Nanobody variants against a Sphingomonadales toxin

The target is a toxin from Sphingomonadales, or possibly one domain of it: MELLPGAIADLDSIYAYSVEQWGVEQAEVYLRALNARMQGLRRFPALGTAQDALHPGLRRIGEGSHSIYYLVRENTVLVVRVLHDRMDTKRARFTLQQPGLAYRAEI

The binder, a nanobody numbered sequentially along its chain, starts as: QLQLVESGGGLVQAGGSMRLSCAASGTISPRIMGWHRQAPGKQRELVAKIKLRYANYDDSVKGRFTISRDNTKNTVYLQMNSLKVEDTAVYYCAAYDLFTGEIEYWGQGTQVTVSS

Co-folded model of the target and the binder:
């Protein structure tokens, strides 16, 4: 499972907001829940729903108040974005930006 | 393999300031980055860490020390102000896994000595 730069930026914003609203302990719990959902996609990549209208091959799975948008590749899951459930997805970008800056998460 | 090299340590008078740098051999984003210190005869202790854009500090350094990172230069900084003799230690840069929080890499350390 790899995080693309857009997903990293989304997680950064989610963590900062969560710390401000709920404190560090609860922000950590939420970030771990998001990671656990994303890690689960390594074993079951088809769990999410198809979102081809937004981008060919894109899939979506929910966790808490956010949706994880991802692509499935032969050897990995690429997490493209992590967006709030109420975000207008018509304006969101789902392009692969600088794949060489992707972060590989370990179990 | 990520290598971390600290610099900027040395001798400083109490009340003075010093800036430590930690240069990484590769990409540091989005790893948690931190500074630890070890005074003679004491255990190594966390001083500051930065997780994504959010920084945390040990109570003994809050308001005096600032951690920052420049991901384009793969460099982490520790700005130390209002230094006290108690801040005398070897300072180590560390890189952590973003999610597990386990330390993956340590630097060699740089000596900071605060004289009265």
């Amino acid at each position: 499972m790899e995080l693309l730069p857009g997903a990293i930026a989304d997680l950064d914003s989610i963590y900062a907001y969560s710390v401000e609203q709920w404190g560090v302990e609860q922000a950590e719990v939420y970030l771990r829940a998001l990671n656990a959902r994303m890690q689960g996609l390594r074993r079951f990549p088809a769990l999410g729903t198809a979102q081809d209208a937004l981008h060919p091959g894109l899939r979506r799975i929910g966790e808490g108040s956010h949706s994880i948008y991802y692509l499935v590749r032969e050897n990995t899951v690429l997490v493209v974005r992590v967006l709030h459930d109420r975000m207008d997805t018509k304006r969101a970008r789902f392009t692969l930006q600088q794949p060489g800056l992707a972060y590989r998460a370990e179990i | 393999q990520l290598q971390l090299v600290e610099s900027g340590g040395g001798l400083v008078q109490a009340g003075g300031s010093m800036r430590l740098s930690c240069a990484a051999s590769g990409t540091i984003s989005p790893r948690i980055m931190g500074w630890h210190r070890q005074a003679p005869g004491k255990q190594r202790e966390l001083v500051a860490k930065i997780k994504l854009r959010y920084a945390n500090y040990d109570d003994s350094v809050k308001g005096r020390f600032t951690i920052s990172r420049d991901n384009t230069k793969n460099t982490v900084y520790l700005q130390m102000n209002s230094l006290k003799v108690e801040d005398t230690a070897v300072y180590y840069c560390a890189a952590y896994d973003l999610f597990t929080g386990e330390i993956e890499y340590w630097g060699q350390g740089t000596q900071v000595t605060v004289s009265s």

All structures and binding effects here come from computation, not measurement.

The first round puts arginine in place of the binder's Tyr54, in CDR2, and serine in place of Phe99, in CDR3. The predicted complex is far less stable. Tyr54 lies against the target's Tyr15 and Val19, and Phe99 against its Leu3, Leu31, Asn35 and Ala105. The variant has no reliable placement, perhaps because polar side chains suit these largely hydrophobic patches poorly.

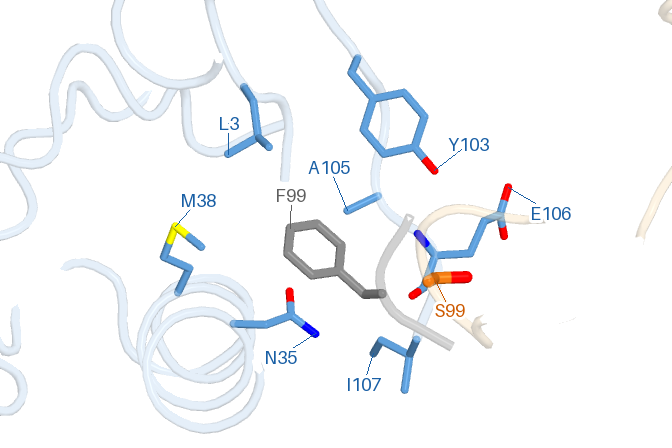
Serine in place of Phe99 near target Leu3, Asn35 and Ala105, overlaid on the earlier pose, with the old side chain gray, the new orange and target residues blue. Dashes in these pictures mark polar contacts in a single prediction; only those that persist from model to model count as bonds in the text.

The binder with tryptophan in place of Arg53, in CDR2, is expected to bind far less avidly than the running best, still the starting design. Arg53 forms a salt bridge and a backbone hydrogen bond with target Asp12. Tryptophan cannot pair with that charge, which may be why no convincing complex emerges.

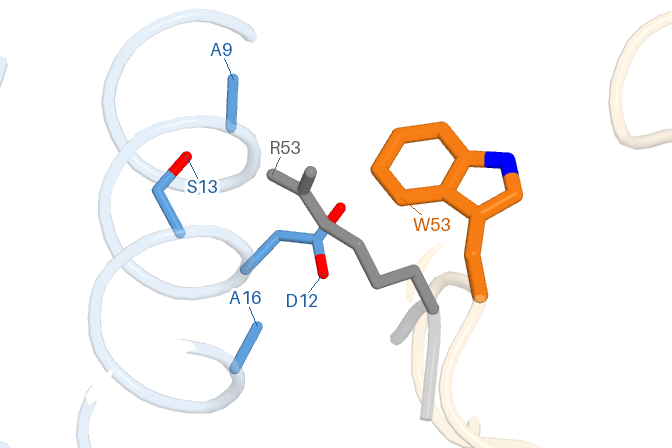
Tryptophan in place of Arg53 near target Asp12 and Ala16, overlaid on the earlier pose.

With glycine in place of Pro30 in CDR1 and serine in place of Asn56 in CDR2, the nanobody is predicted to be a superior binder, and becomes the running best. Proline rests on target Ile8 and Tyr103, whereas glycine only grazes Ile8. Position 56 makes no lasting contact either way. The binder's Leu98 lets go of target Tyr103, while its Phe99 gains target Leu11 and Met38. That fuller hydrophobic seat may explain the gain, though neither mutation can be credited alone.

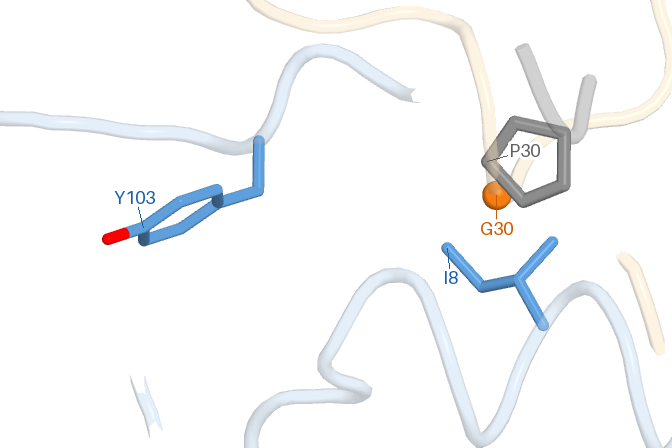
Glycine in place of Pro30, with target Ile8 and Tyr103.

Following a round with serine in place of the new Gly30 and valine in place of CDR3's Leu98, the modelled complex is much less stable. Gly30 only brushes target Ile8, and Leu98 target Leu3 and Leu31. Such light contacts do not explain why the variant cannot be placed with confidence.

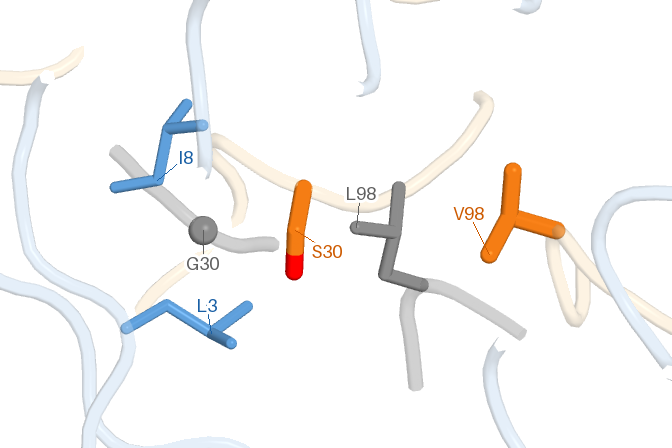
Serine in place of Gly30 and valine in place of Leu98, with target Leu3 and Ile8.

The binder with tyrosine in place of Lys51 and lysine in place of Arg53, both in CDR2, is predicted to bind much less avidly than the running best. The original residues form salt bridges with target Glu28 and Asp12, respectively. One mutation removes a charge and the other shortens its reach, and either could account for the uncertain fit.

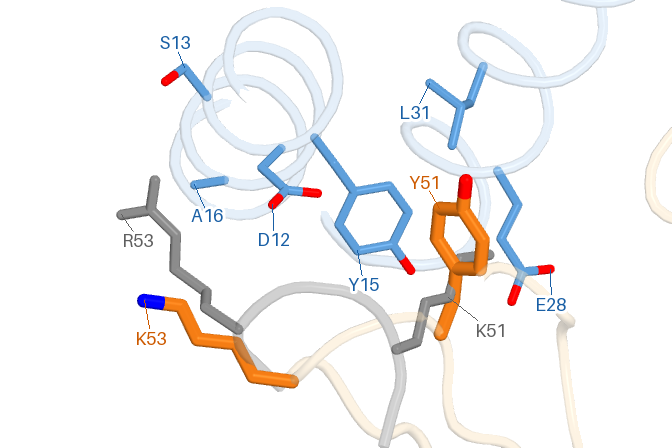
Tyrosine in place of Lys51 and lysine in place of Arg53, with target Asp12, Tyr15 and Glu28.

With aspartate in place of Ser29 in CDR1 and tyrosine in place of Lys51, the design is computed to be a far inferior binder. It finds no clear position on the toxin. Ser29 merely skims target Ile8 and Ala102, so suspicion falls on losing Lys51's salt bridge, although this round cannot separate the two.

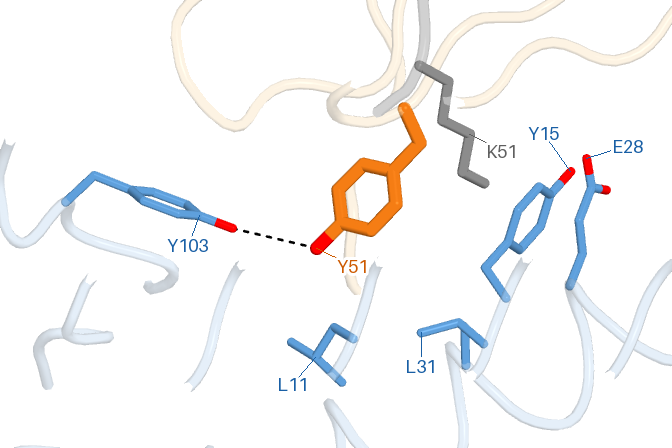
Tyrosine in place of Lys51, with target Tyr15, Glu28 and Leu31.

Once phenylalanine stands in place of the binder's Tyr54, the predicted complex is more stable, and this variant becomes the running best. Both rings lie against target Tyr15 and Ala16, so the contacts alone do not explain the gain. Possibly this nonpolar stretch of helix prefers a ring with no hydroxyl to shield from water.

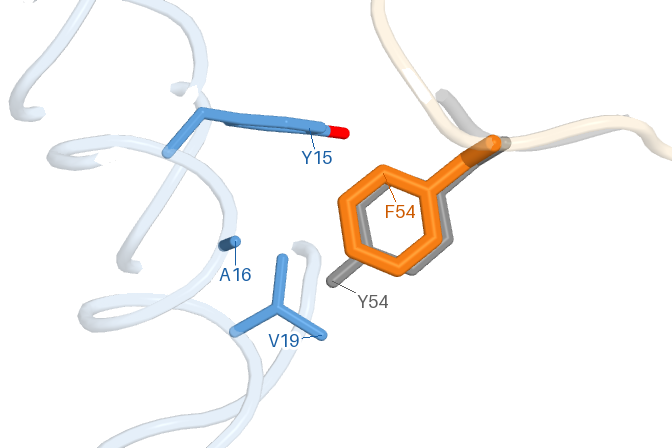
Phenylalanine in place of Tyr54, with target Tyr15, Ala16 and Val19.

The binder with tyrosine in place of Lys51 as its only new mutation is expected to bind far less avidly than the running best. Lysine leans on target Tyr15 and pairs its charge with target Glu28. A bulky neutral ring cannot form that pair, and this change alone leaves the complex poorly defined.

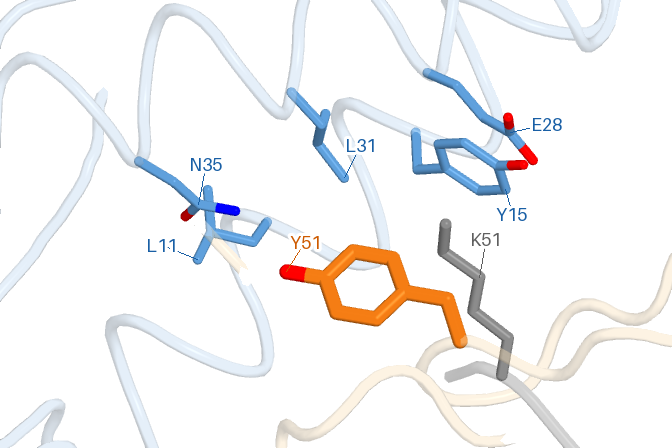
Tyrosine in place of Lys51, with target Leu11, Tyr15 and Glu28.

With asparagine in place of Ile50 and alanine in place of Lys51, both in CDR2, the nanobody is predicted to be a much poorer binder. No dependable arrangement appears. Alanine adds no bulk but still forfeits the bridge to target Glu28. Ile50 has no regular target contact, though a polar replacement might unsettle the loop.

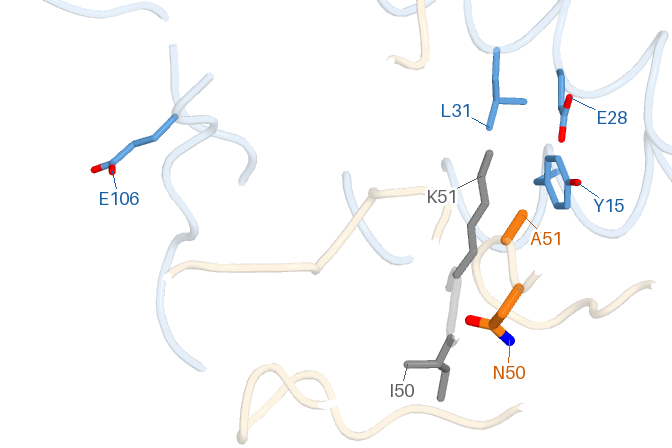
Asparagine in place of Ile50 and alanine in place of Lys51, with target Tyr15 and Glu28.

Following a CDR3 round with asparagine in place of Phe99 and tyrosine in place of Thr100, the computed complex is far less stable. Thr100 has no steady partner, but Phe99 nestles among target Leu3, Leu11, Leu31, Asn35 and Met38. A small amide probably cannot fill that space, though the variant's geometry is too uncertain to tell.

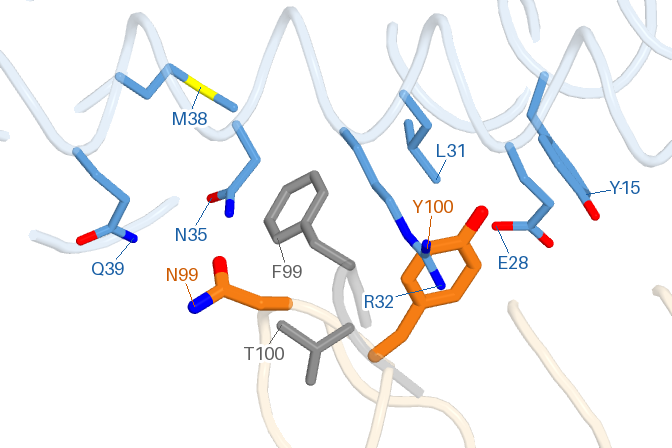
Asparagine in place of Phe99 and tyrosine in place of Thr100 near target Leu31, Asn35 and Met38, overlaid on the earlier pose.

The binder with leucine in place of Ile50 and tyrosine in place of Leu98 is modelled as binding much less avidly than the running best. Ile50 has no consistent contact and Leu98 just grazes target Leu31. The variant yields no trustworthy placement, and the contacts leave this unexplained.

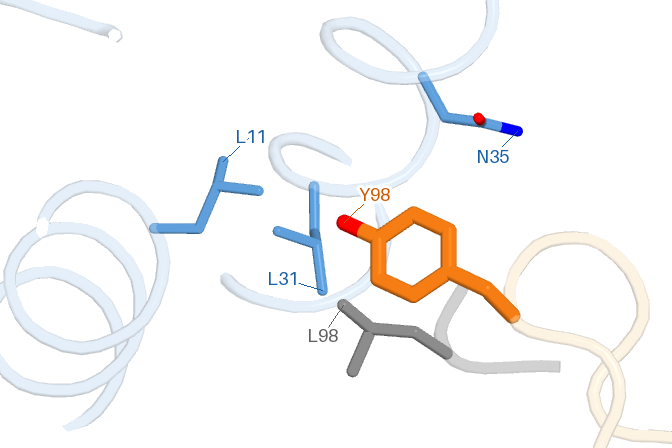
Tyrosine in place of Leu98 near target Leu11, Leu31 and Asn35, overlaid on the earlier pose.

With aspartate in place of Ser29 and alanine in place of CDR3's Tyr96, the design is predicted to prove a superior binder, and both mutations carry forward. Asp29 settles against target Ile8, which serine only brushes, while position 96 has no steady contact before or after. The binder also shifts on the target, and either mutation could be responsible.

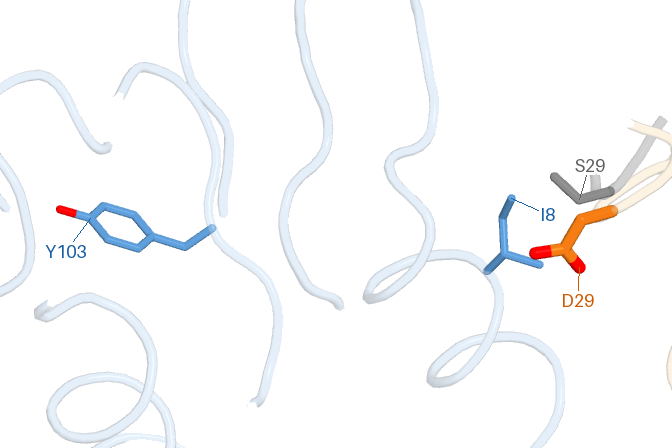
Aspartate in place of Ser29, with target Ile8 and Tyr103.

After the binder takes leucine in place of Arg53 and tyrosine in place of Phe54, the predicted complex is much less stable. Its arrangement is also in doubt. Tyrosine at 54 is compatible with a defined complex in earlier designs, so the likelier main cost is losing arginine's salt bridge to target Asp12.

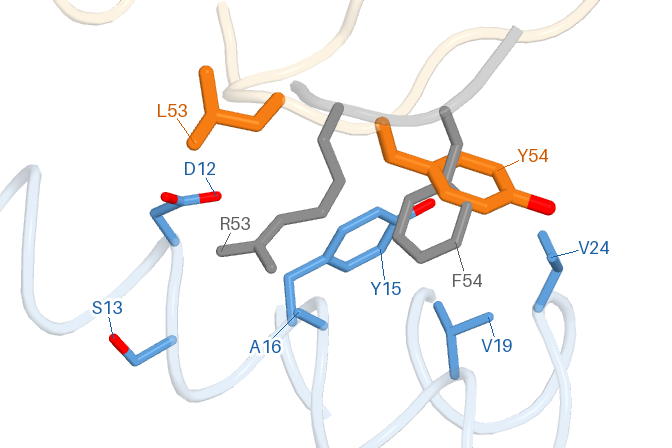
Leucine in place of Arg53 and tyrosine in place of Phe54, with target Asp12, Tyr15 and Val19.

The binder with valine in place of Phe54 and arginine in place of Leu98 is expected to bind far less avidly than the running best. Phe54 now covers target Tyr15, Ala16 and Val19, a patch valine may be too short to span. Arginine could also bring a charge near target Leu31. With no credible structure for the variant, both ideas remain guesses.

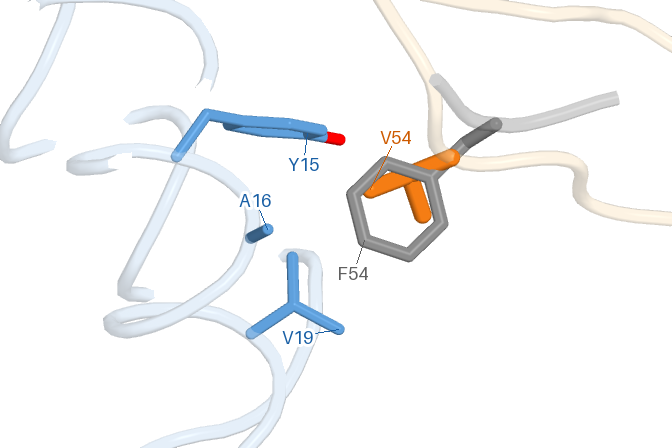
Valine in place of Phe54, with target Tyr15, Ala16 and Val19.

With lysine in place of Arg53 and tyrosine in place of Phe54, the nanobody is computed to be a far inferior binder. Lysine keeps the backbone hydrogen bond to target Asp12 but loses the salt bridge, despite its charge. Tyrosine reaches target Val24, and both positions leave target Ala16. The binder's Phe99 trades target Leu11 for Tyr103, to which the binder's Asp97 now hydrogen bonds. The new contacts apparently do not repay the losses.

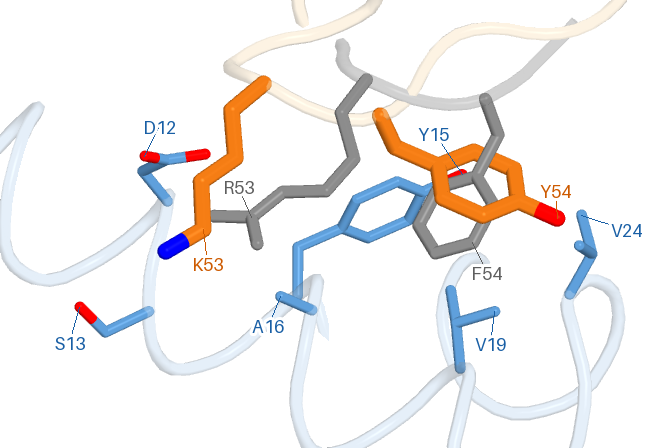
Lysine in place of Arg53 and tyrosine in place of Phe54, with target Asp12, Ala16 and Val24.

Following a round with tryptophan in place of the binder's Phe54, the modelled complex is far less stable. The larger ring still meets target Tyr15 and Val19 but loses Ala16, suggesting that it sits less snugly against the helix.

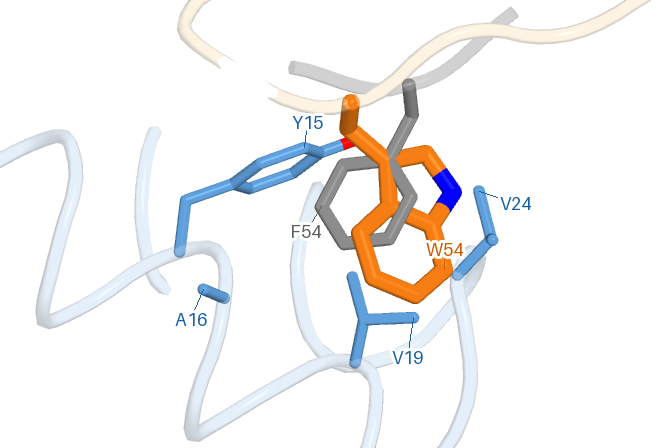
Tryptophan in place of Phe54, with target Tyr15, Ala16 and Val19.

The best design overall carries Asp29, Gly30, Phe54, Ser56 and Ala96. Its interface is modelled with confidence, and it is predicted to bind far better than the start.

Its sequence is: QLQLVESGGGLVQAGGSMRLSCAASGTIDGRIMGWHRQAPGKQRELVAKIKLRFASYDDSVKGRFTISRDNTKNTVYLQMNSLKVEDTAVYYCAAADLFTGEIEYWGQGTQVTVSS

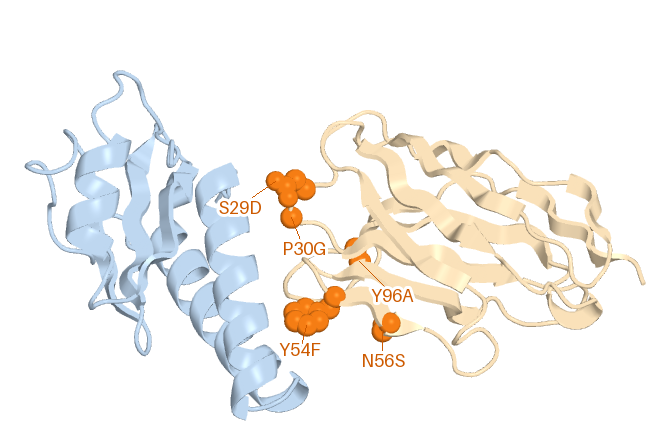
The whole final complex, with the target pale blue, the binder pale orange and side chains that differ from the start as orange spheres.

Against this mostly helical site, the predictions favor a binder anchored by CDR2 and Phe99. They favor lysine at 51 for target Glu28 and arginine at 53 for target Asp12, with the binder's Leu52, never varied here, resting on target Asp12 and Tyr15. Phenylalanine is preferred at 54, against target Tyr15, Ala16 and Val19, and at 99, among target Leu3, Leu11, Leu31, Asn35 and Met38. Near target Ile8, the binder's Asp29 and Gly30 are favored, though each arrives with a companion mutation.

The clearest things to avoid, by these predictions, are tyrosine at 51 and tryptophan at 53 or 54. Paired mutations also argue, less directly, against small polar residues at 99, against replacing Leu98, and against treating lysine as a stand-in for Arg53.